# Improving an antibody Fv against ribosome-binding factor A

Target, ribosome-binding factor A from Bacteria: MKEETQRQKKINRQLQRDLGEMLQQDGSAIHSGVMFTVTQVRVTADLSIARVYLSLFPADDPEAIVAKVNDAAGELRYNLGKRVRHQLRKVPELHFYLDDSLDYIEKIEDKLNED

Starting binder, heavy and light variable domains: VH: QVQLKQSGPGLVQPGGSLSITCTVSGFSLTSYNVHWVRQSPGKGLEWLGVILVLGSTGYNTPFTSRLSINKDNSKSQVFFKMNSLQSNDTAIYYCARTHKGDSGDLDYWGQGTLVTVSA VL: DIQMTQSPVILSVSPGERVSFSCRASQSISKALHWYQQRTNGSPRLLIKYATTLNSGIPSRFSGSGSGTDFTLSINSVESEDIADYYCQQYLQLPLTFGAGTKLELK

A model of the two together, with the target as the first chain:
């Protein structure tokens, strides 16, 4: 229900890019044979937590893969800190989720493309 | 009537570049991933890479340095480009689709593009 | 990479006979396997998905079974239109990999 500030939205986009690049480069160390996509990031206003939403391809058991990513969250946070030290005063804790909103986005995009 | 139509056959000199356009109809590139697969007598069917609905690409490791896949959703086109071709790249190249919610089931394929790399 | 091994290379049968195609994965892939048919000069055609699910429009004489490392495609009564090459493909992980194929021919 709370609307995000412009600063939160800017940080969300920055983290989406950085985490996306990190997982593209290093995600195979977490789970091989899967493409990781960071579809959305939502930081808290105090920058203490970033909720990171993932889409996985291919994924026979996506929840198990997301659990592995969360087990690596500390290392990911450390590496994120090295990338963003000039943009952020504080590096948030990273909490990773499966993006179950893809079905909703898919339905909207399919409807728009039917024109 | 789902279709994937590929640009015509190619003759490529060693070291040259290959470009294939896959034009799709009957479905949206915002709902389907598009894969590229080639078929040769030496290696059979070989997966080359994929472009996902949101634009992320994945490439089979041997091709990472010389393969580029792009798309234009509004034109319903997927573009395949491979550089530095050698004689063992002679093959039939296919585009094929998978629904973004499915895992790797290539339910419709293009007609194939024969690419010959001359010696 | 997960290697897919198909056997035999060639199956020769008479019309109406039952035939089975074997596909073996180099590691367990659970049921993450698809089967394709390719007729001469044609593109591959998806037959069976998820090891056992018949794709839309595929005749019921085709069936798939197996899990883990060993998979079977069966045709319970071969027809002349079934002359083709048959390929298995794993989708447990990238890169997607295919078997070398089994050719079905009529005696």
């Amino acid at each position: 229900m709370k609307e995000e500030t412009q600063r939160q939205k800017k940080i969300n986009r920055q983290l989406q890019r950085d985490l996306g690049e990190m997982l593209q480069q290093d995600g195979s160390a977490i789970h091989s044979g899967v493409m990781f996509t960071v579809t959305q990031v939502r930081v808290t206003a105090d920058l203490s937590i970033a909720r990171v939403y993932l889409s996985l391809f291919p994924a026979d058991d996506p929840e198990a893969i997301v659990a592995k990513v969360n087990d690596a969250a500390g290392e990911l946070r450390y590496n994120l800190g090295k990338r963003v030290r000039h943009q952020l005063r504080k590096v948030p804790e990273l909490h990773f989720y499966l993006d179950d909103s893809l079905d909703y986005i898919e339905k909207i995009e399919d409807k728009l493309n039917e024109d | 009537q789902v279709q994937l139509k590929q640009s015509g056959p190619g003759l490529v000199q060693p070291g040259g570049s290959l470009s294939i356009t896959c034009t799709v109809s009957g479905f949206s590139l915002t709902s389907y991933n598009v894969h590229w697969v080639r078929q040769s007598p030496g290696k059979g069917l070989e997966w080359l890479g994929v472009i996902l609905v949101l634009g992320s690409t994945g490439y089979n490791t041997p091709f990472t340095s010389r393969l580029s896949i792009n798309k234009d959703n509004s034109k319903s086109q997927v573009f395949f480009k491979m550089n530095s071709l050698q004689s063992n790249d002679t093959a039939i190249y296919y585009c094929a689709r998978t629904h973004k919610g499915d895992s790797g089931d290539l339910d419709y394929w293009g007609q194939g593009t024969l690419v010959t790399v001359s010696a | 990479d997960i290697q897919m091994t198909q056997s035999p290379v060639i199956l020769s049968v008479s019309p109406g006979e039952r035939v089975s195609f074997s596909c073996r994965a180099s590691q367990s892939i659970s049921k993450a396997l698809h089967w394709y048919q390719q007729r001469t000069n044609g593109s591959p055609r998806l037959l069976i998905k998820y090891a056992t699910t018949l794709n839309s429009g595929i005749p019921s004489r085709f069936s798939g079974s197996g899990s883990g490392t060993d998979f079977t495609l069966s045709i319970n009564s071969v027809e002349s239109e079934d002359i083709a090459d048959y390929y298995c493909q794993q989708y447990l992980q990238l890169p997607l990999t295919f078997g070398a194929g089994t050719k079905l021919e009529l005696k």

Residues are numbered sequentially along each chain as shown. The target is a small protein that helps bacteria mature the small ribosomal subunit. Every structure and every verdict on binding here is computed from predicted complexes, not measured at the bench.

## The site and the starting contacts

The antibody sits over target strands containing Met35, Thr37, Thr39 and Phe57, beside loops at Gly33 and Pro58 to Asp60, and a helix carrying Glu106 and Glu109. In the starting model, heavy-chain His35, Val50, Leu52 and Leu54 cover the strands. Light-chain Leu94 rests on Gly33, Met35, Phe57 and Pro58, while its backbone hydrogen-bonds to the backbone of Gly33.

Each variant below is compared with the parent sequence, meaning the best design so far.

## CDR-H2 and CDR-L3 across the strands

Introducing heavy-chain S56D + light-chain L92I into the binder is predicted to increase its affinity for the target, so this variant becomes the parent sequence. Heavy-chain Ser56, in CDR-H2, only grazes target Met35 and Thr37; Asp56 hydrogen-bonds to Thr37. Light-chain Leu92, in CDR-L3, makes slight contact with Pro58 and Asp60, whereas Ile92 packs against Asp60. The polar Asp56 probably suits Thr37, but the two mutations arrive together and cannot be credited separately.

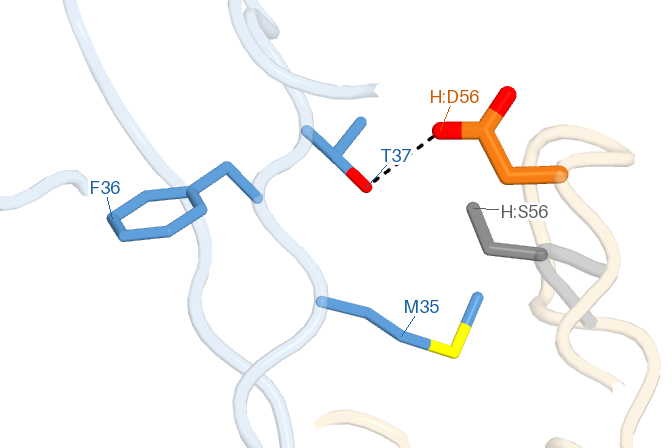
Heavy-chain S56D near target Met35, Phe36 and Thr37, with the old side chain in gray, the new one in orange and the target in blue. These views use one predicted model apiece and draw its polar contacts as dashes; some don't hold up in repeat predictions, and the text doesn't count them.

As a variant of the parent sequence, heavy-chain D56Y + T57M is predicted to be a weaker binder of the target, and the parent stays. Tyr56 packs on Gln24 and Thr37 but gives up Asp56's hydrogen bond to Thr37. Met57 touches Gln24 and Met35 as lightly as Thr57 does. The binder also shifts, losing heavy-chain contacts from Val2, Ser31 and Tyr32 to the target's Asp110 and Glu114. A likely reason is that the new packing does not repay the lost polar contacts.

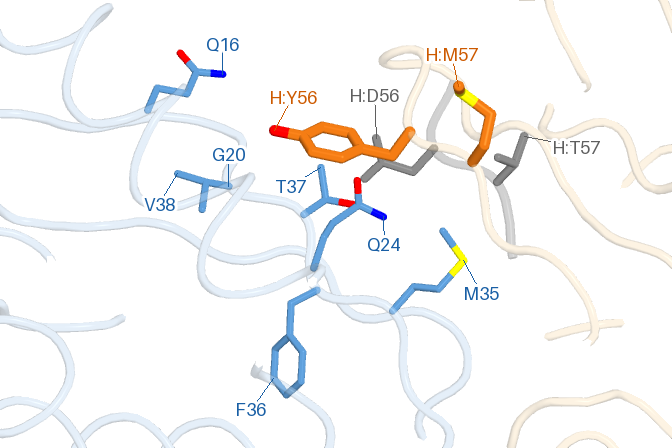
Heavy-chain D56Y + T57M near target residues including Gln24, Met35 and Thr37.

What is modeled next is light-chain L94F, and it appears to impair binding to the target severely; the parent stays. Leu94 lies in CDR-L3, packed on Gly33, Met35 and Pro58. Phe94 has no reliably predicted position there. Phenylalanine is also hydrophobic, so its greater bulk is the likelier problem.

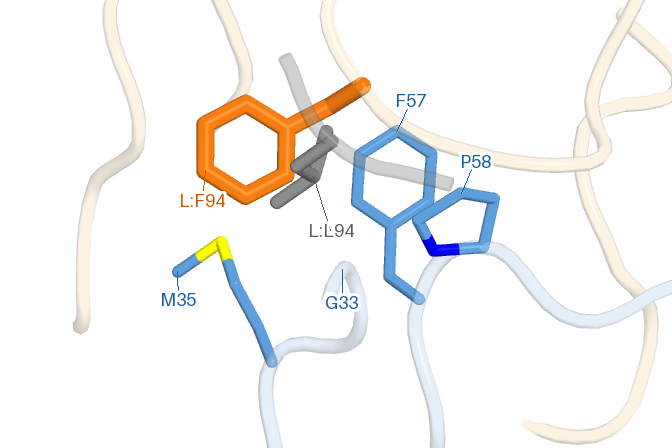
Light-chain L94F near target Gly33, Met35, Phe57 and Pro58.

## The CDR-H3 tip and CDR-H1

For the variant heavy-chain G101K + D102E, predicted affinity roughly matches that of the parent sequence, which is kept. In CDR-H3, Gly101 has little contact with the target, while Lys101 forms a salt bridge with Asp103. Next to it, Asp102 has a salt bridge with Lys107, but Glu102 merely brushes Phe57. One charge pair replaces another, which may explain the even result, though contacts from Val2, Ser31 and Tyr32 also disappear.

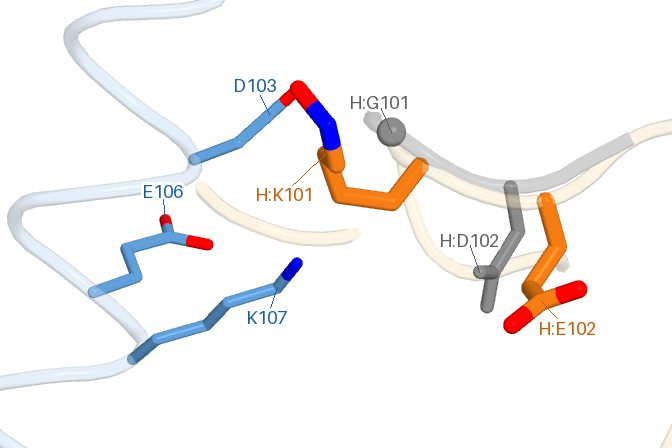
Heavy-chain G101K + D102E near target Asp103, Glu106 and Lys107.

Introducing heavy-chain N33H into the binder is predicted to increase its affinity for the target, and the parent sequence now carries His33. Asn33, in CDR-H1, makes only marginal contact with Phe57; His33 packs against it. An aromatic ring plausibly suits this aromatic neighbor better than a small amide does. Heavy-chain Tyr32 also gains a hydrogen bond to Lys111, while Val50 loses its packing on Met35.

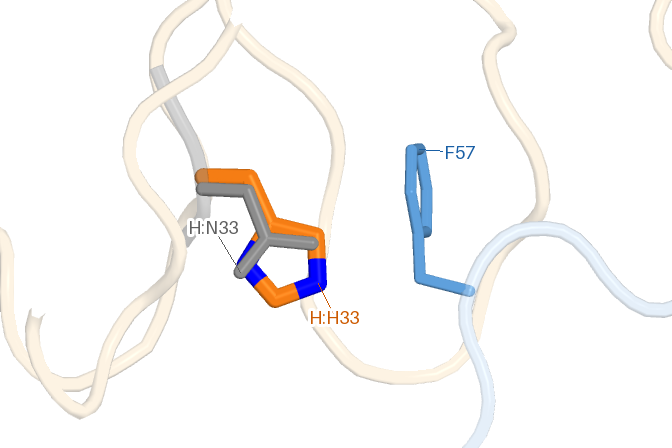
Heavy-chain N33H near target Phe57.

## Light-chain loops near Asp60 and Gly33

As a variant of the parent sequence, light-chain S30T + Y91F is predicted to be about as effective a binder of the target, so the parent is unchanged. Thr30, in CDR-L1, hydrogen-bonds to Asp60, which Ser30 only approaches. Phe91, in CDR-L3, packs on Asp60, where Tyr91 has slight contact. Heavy-chain Tyr32 loses its hydrogen bond to Lys111, which may offset these local gains.

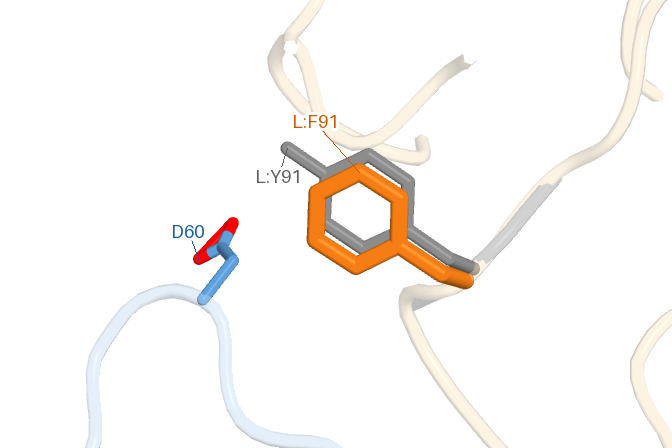
Light-chain Y91F near target Asp60.

What is modeled next is heavy-chain D107N + light-chain L94D, and it appears to impair binding to the target severely; the parent stays. Asp107, in CDR-H3, forms a salt bridge with Lys111, and Leu94 packs on Gly33, Met35 and Pro58. Neither replacement has a dependable predicted position. Asn107 lacks the charge for a salt bridge, and Asp94 puts a charge where a hydrophobic side chain sat. Either could do harm, and this pair cannot separate them.

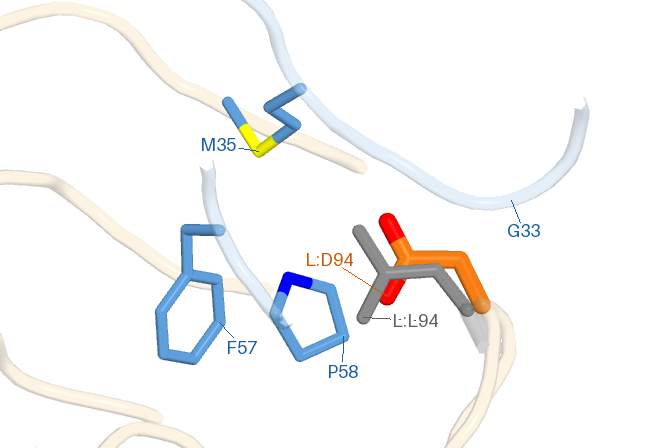
Light-chain L94D, laid onto the earlier design's pose, near target Gly33, Met35, Phe57 and Pro58.

## Along CDR-H3, between the helix and Phe57

For the variant heavy-chain D102N, predicted affinity roughly matches that of the parent sequence, which stays in place. Asn102 loses the salt bridge to Lys107 and only skims Phe57. The binder shifts, and Val2, Ser31 and Tyr32 lose their contacts with the target's final helix. The contacts do not explain why so much loss costs so little; perhaps the salt bridge contributes little overall.

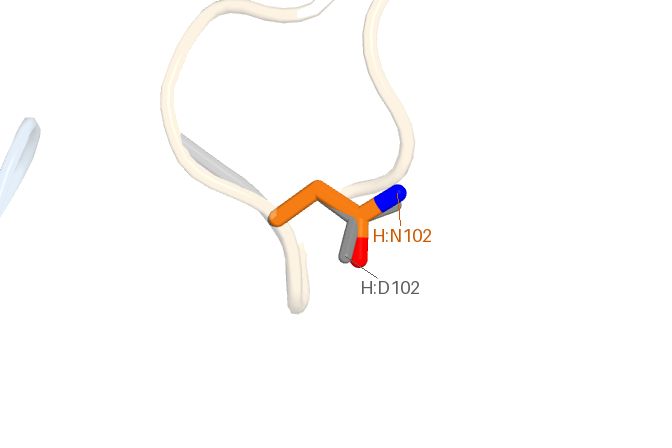
Heavy-chain D102N, with the old binder laid onto the new pose and no target residue close enough to be drawn.

Introducing heavy-chain D102E into the binder is predicted to leave its affinity for the target about unchanged, and the parent remains. Glu102 keeps both the packing and the salt bridge with Lys107. Val50 regains Met35, while Tyr32 loses its hydrogen bond to Lys111. Retaining the negative charge likely accounts for the similar result.

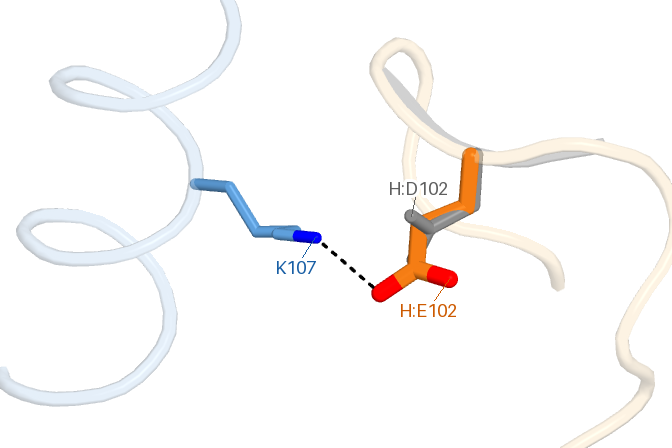
Heavy-chain D102E near target Lys107.

As a variant of the parent sequence, heavy-chain D107Y + light-chain Y50E is predicted to be a far weaker binder of the target, so the parent is kept. Tyr107 makes no lasting target contact, and Asp107's salt bridge with Lys111 is gone. Light-chain Tyr50, in CDR-L2, has no steady contact to lose, but Glu50 comes close to the like-charged Asp60. The binder shifts, and new contacts from heavy-chain Tyr32 to Glu109 and Val53 to Leu102 do not rescue it. Unfavorable charge changes at both positions are a plausible cause, with the shares unknown.

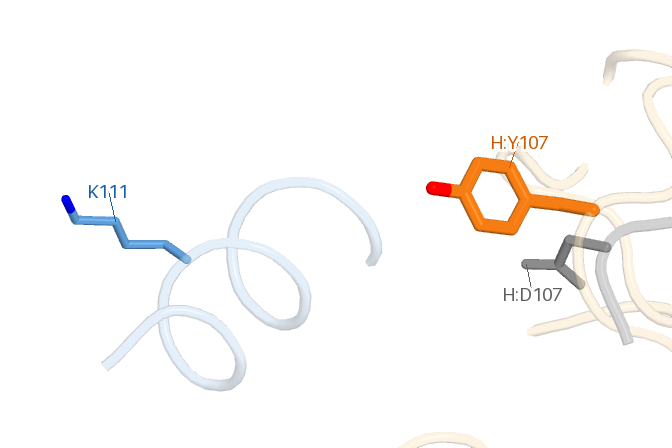
Heavy-chain D107Y near target Lys111.

What is modeled next is heavy-chain G104E, and it appears to impair binding to the target severely; the parent stays. Gly104 lightly touches Phe57, whereas Glu104 packs on Phe57 and Pro58. Val50 and light-chain Leu94 also gain packing on Phe57, but Ser103 loses its hydrogen bond to the backbone of Ala59. More contact is not better here, probably because a charged side chain is poorly matched to hydrophobic Phe57 and Pro58.

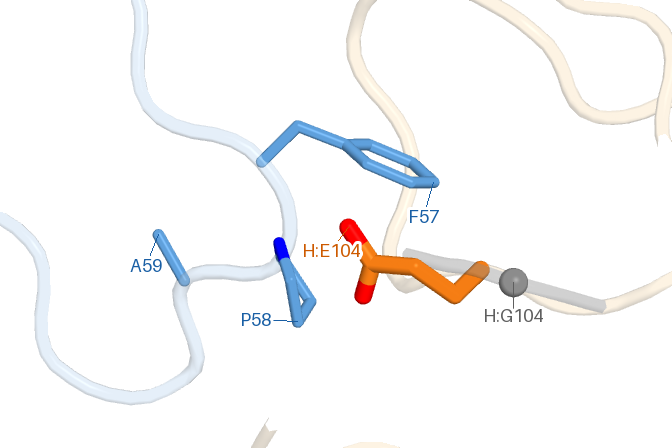
Heavy-chain G104E near target Phe57, Pro58 and Ala59.

## The middle of CDR-H3 and its neighbors

For the variant heavy-chain D102P, predicted affinity rises greatly relative to the parent sequence, and Pro102 is carried forward. The salt bridge with Lys107 is replaced by packing on Ala59 and a backbone-to-backbone hydrogen bond with it. The binder shifts: Val50 packs on Met35, Leu54 reaches Thr37, and light-chain Ser30 hydrogen-bonds to Asp60. Contacts from Val2, Ser31 and Tyr32 are lost. Nonpolar proline plausibly suits small, nonpolar Ala59.

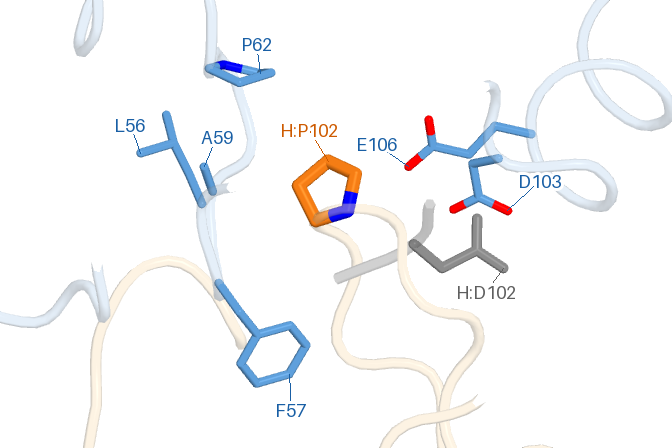
Heavy-chain D102P, with the old binder laid onto the new pose, near target residues including Phe57, Ala59 and Glu106.

Introducing heavy-chain T98V + S103A into the binder is predicted to decrease its affinity for the target greatly, so the parent stays. Both positions are in CDR-H3. Val98 touches Phe57 as lightly as Thr98 does; Ala103 keeps slight contact with Phe57 and Ala59 but loses Glu106. These small changes do not explain so large a drop. Both mutations remove a hydroxyl group, but which one matters is unresolved.

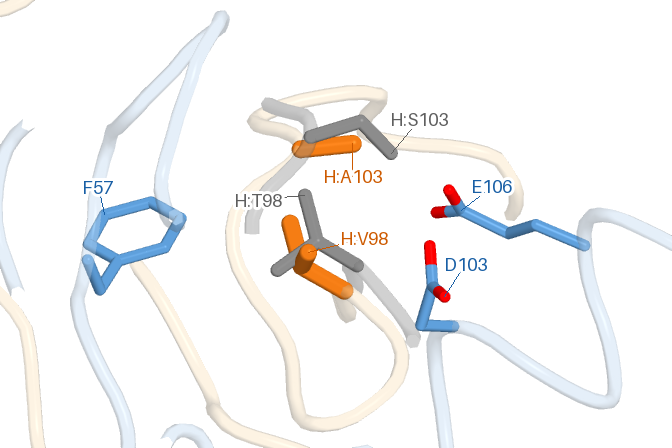
Heavy-chain T98V + S103A near target Phe57, Asp103 and Glu106.

As a variant of the parent sequence, heavy-chain L54Y + light-chain A32G is predicted to be about as effective a binder of the target, and the parent is retained. Tyr54, in CDR-H2, keeps Leu54's packing on Thr37 and Thr39 and adds packing and a hydrogen bond to Ser55. Gly32, in CDR-L1, touches Asp60 as slightly as Ala32 does. Losses nearby, including light-chain Ser30's hydrogen bond to Asp60 and Tyr91's packing on Pro58, may cancel the gain.

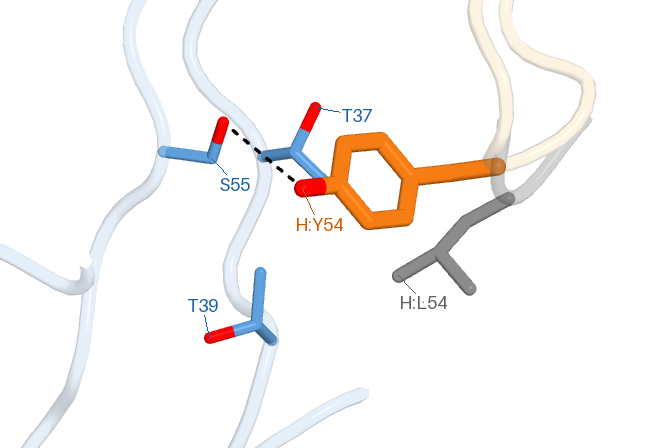
Heavy-chain L54Y near target Thr37, Thr39 and Ser55.

What is modeled next is heavy-chain P102E + light-chain Y91F, and it appears to impair binding to the target severely; the parent stays. Glu102 returns to packing and a salt bridge with Lys107, giving up both contacts with Ala59. Phe91 only grazes Pro58, where Tyr91 packs on Pro58, Ala59 and Asp60. The binder shifts, and Val2, Ser31 and Tyr32 regain the final helix. Losing the nonpolar match at Ala59 may contribute, but the mutations are not separated.

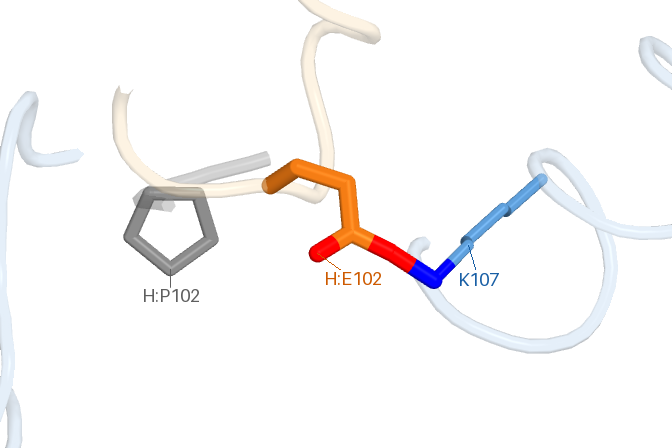
Heavy-chain P102E, with the old binder laid onto the new pose, near target Lys107.

## The final design

The overall best is the variant that introduces D102P. It differs from the start by heavy-chain N33H, S56D and D102P and light-chain L92I, and is predicted to bind far more strongly.

Final binder, heavy and light variable domains: VH: QVQLKQSGPGLVQPGGSLSITCTVSGFSLTSYHVHWVRQSPGKGLEWLGVILVLGDTGYNTPFTSRLSINKDNSKSQVFFKMNSLQSNDTAIYYCARTHKGPSGDLDYWGQGTLVTVSA VL: DIQMTQSPVILSVSPGERVSFSCRASQSISKALHWYQQRTNGSPRLLIKYATTLNSGIPSRFSGSGSGTDFTLSINSVESEDIADYYCQQYIQLPLTFGAGTKLELK

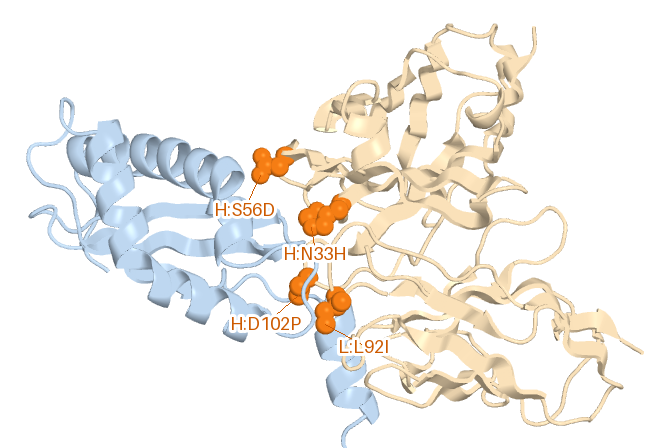
The whole final complex, with the target in pale blue, the binder in pale orange and the side chains that differ from the start as orange spheres.

## What this target wants from a binder

The predictions favor a nonpolar core over Met35 and Phe57, built from heavy-chain Val50 and Leu52, with His33 and His35 against Phe57. At heavy-chain 54, leucine and tyrosine both seem workable, though tyrosine is tested only alongside another mutation. Light-chain 94 favors leucine: phenylalanine alone is predicted to do great harm, and aspartate does no better within a pair.

Heavy-chain 102 favors proline beside Ala59. Aspartate, glutamate and asparagine look interchangeable before proline appears, so a salt bridge to Lys107 seems a poor substitute. Heavy-chain 104 favors glycine over glutamate.

At the edges, polarity helps in places. Aspartate at heavy-chain 56 suits Thr37, though its benefit is never isolated. Keeping Asp107, Thr98 and Ser103 in the heavy chain is the cautious choice, since the variants that change them fare much worse, always in pairs. Near Asp60, light-chain Ile92 and Tyr91 are reasonable to keep, and added negative charge is best avoided.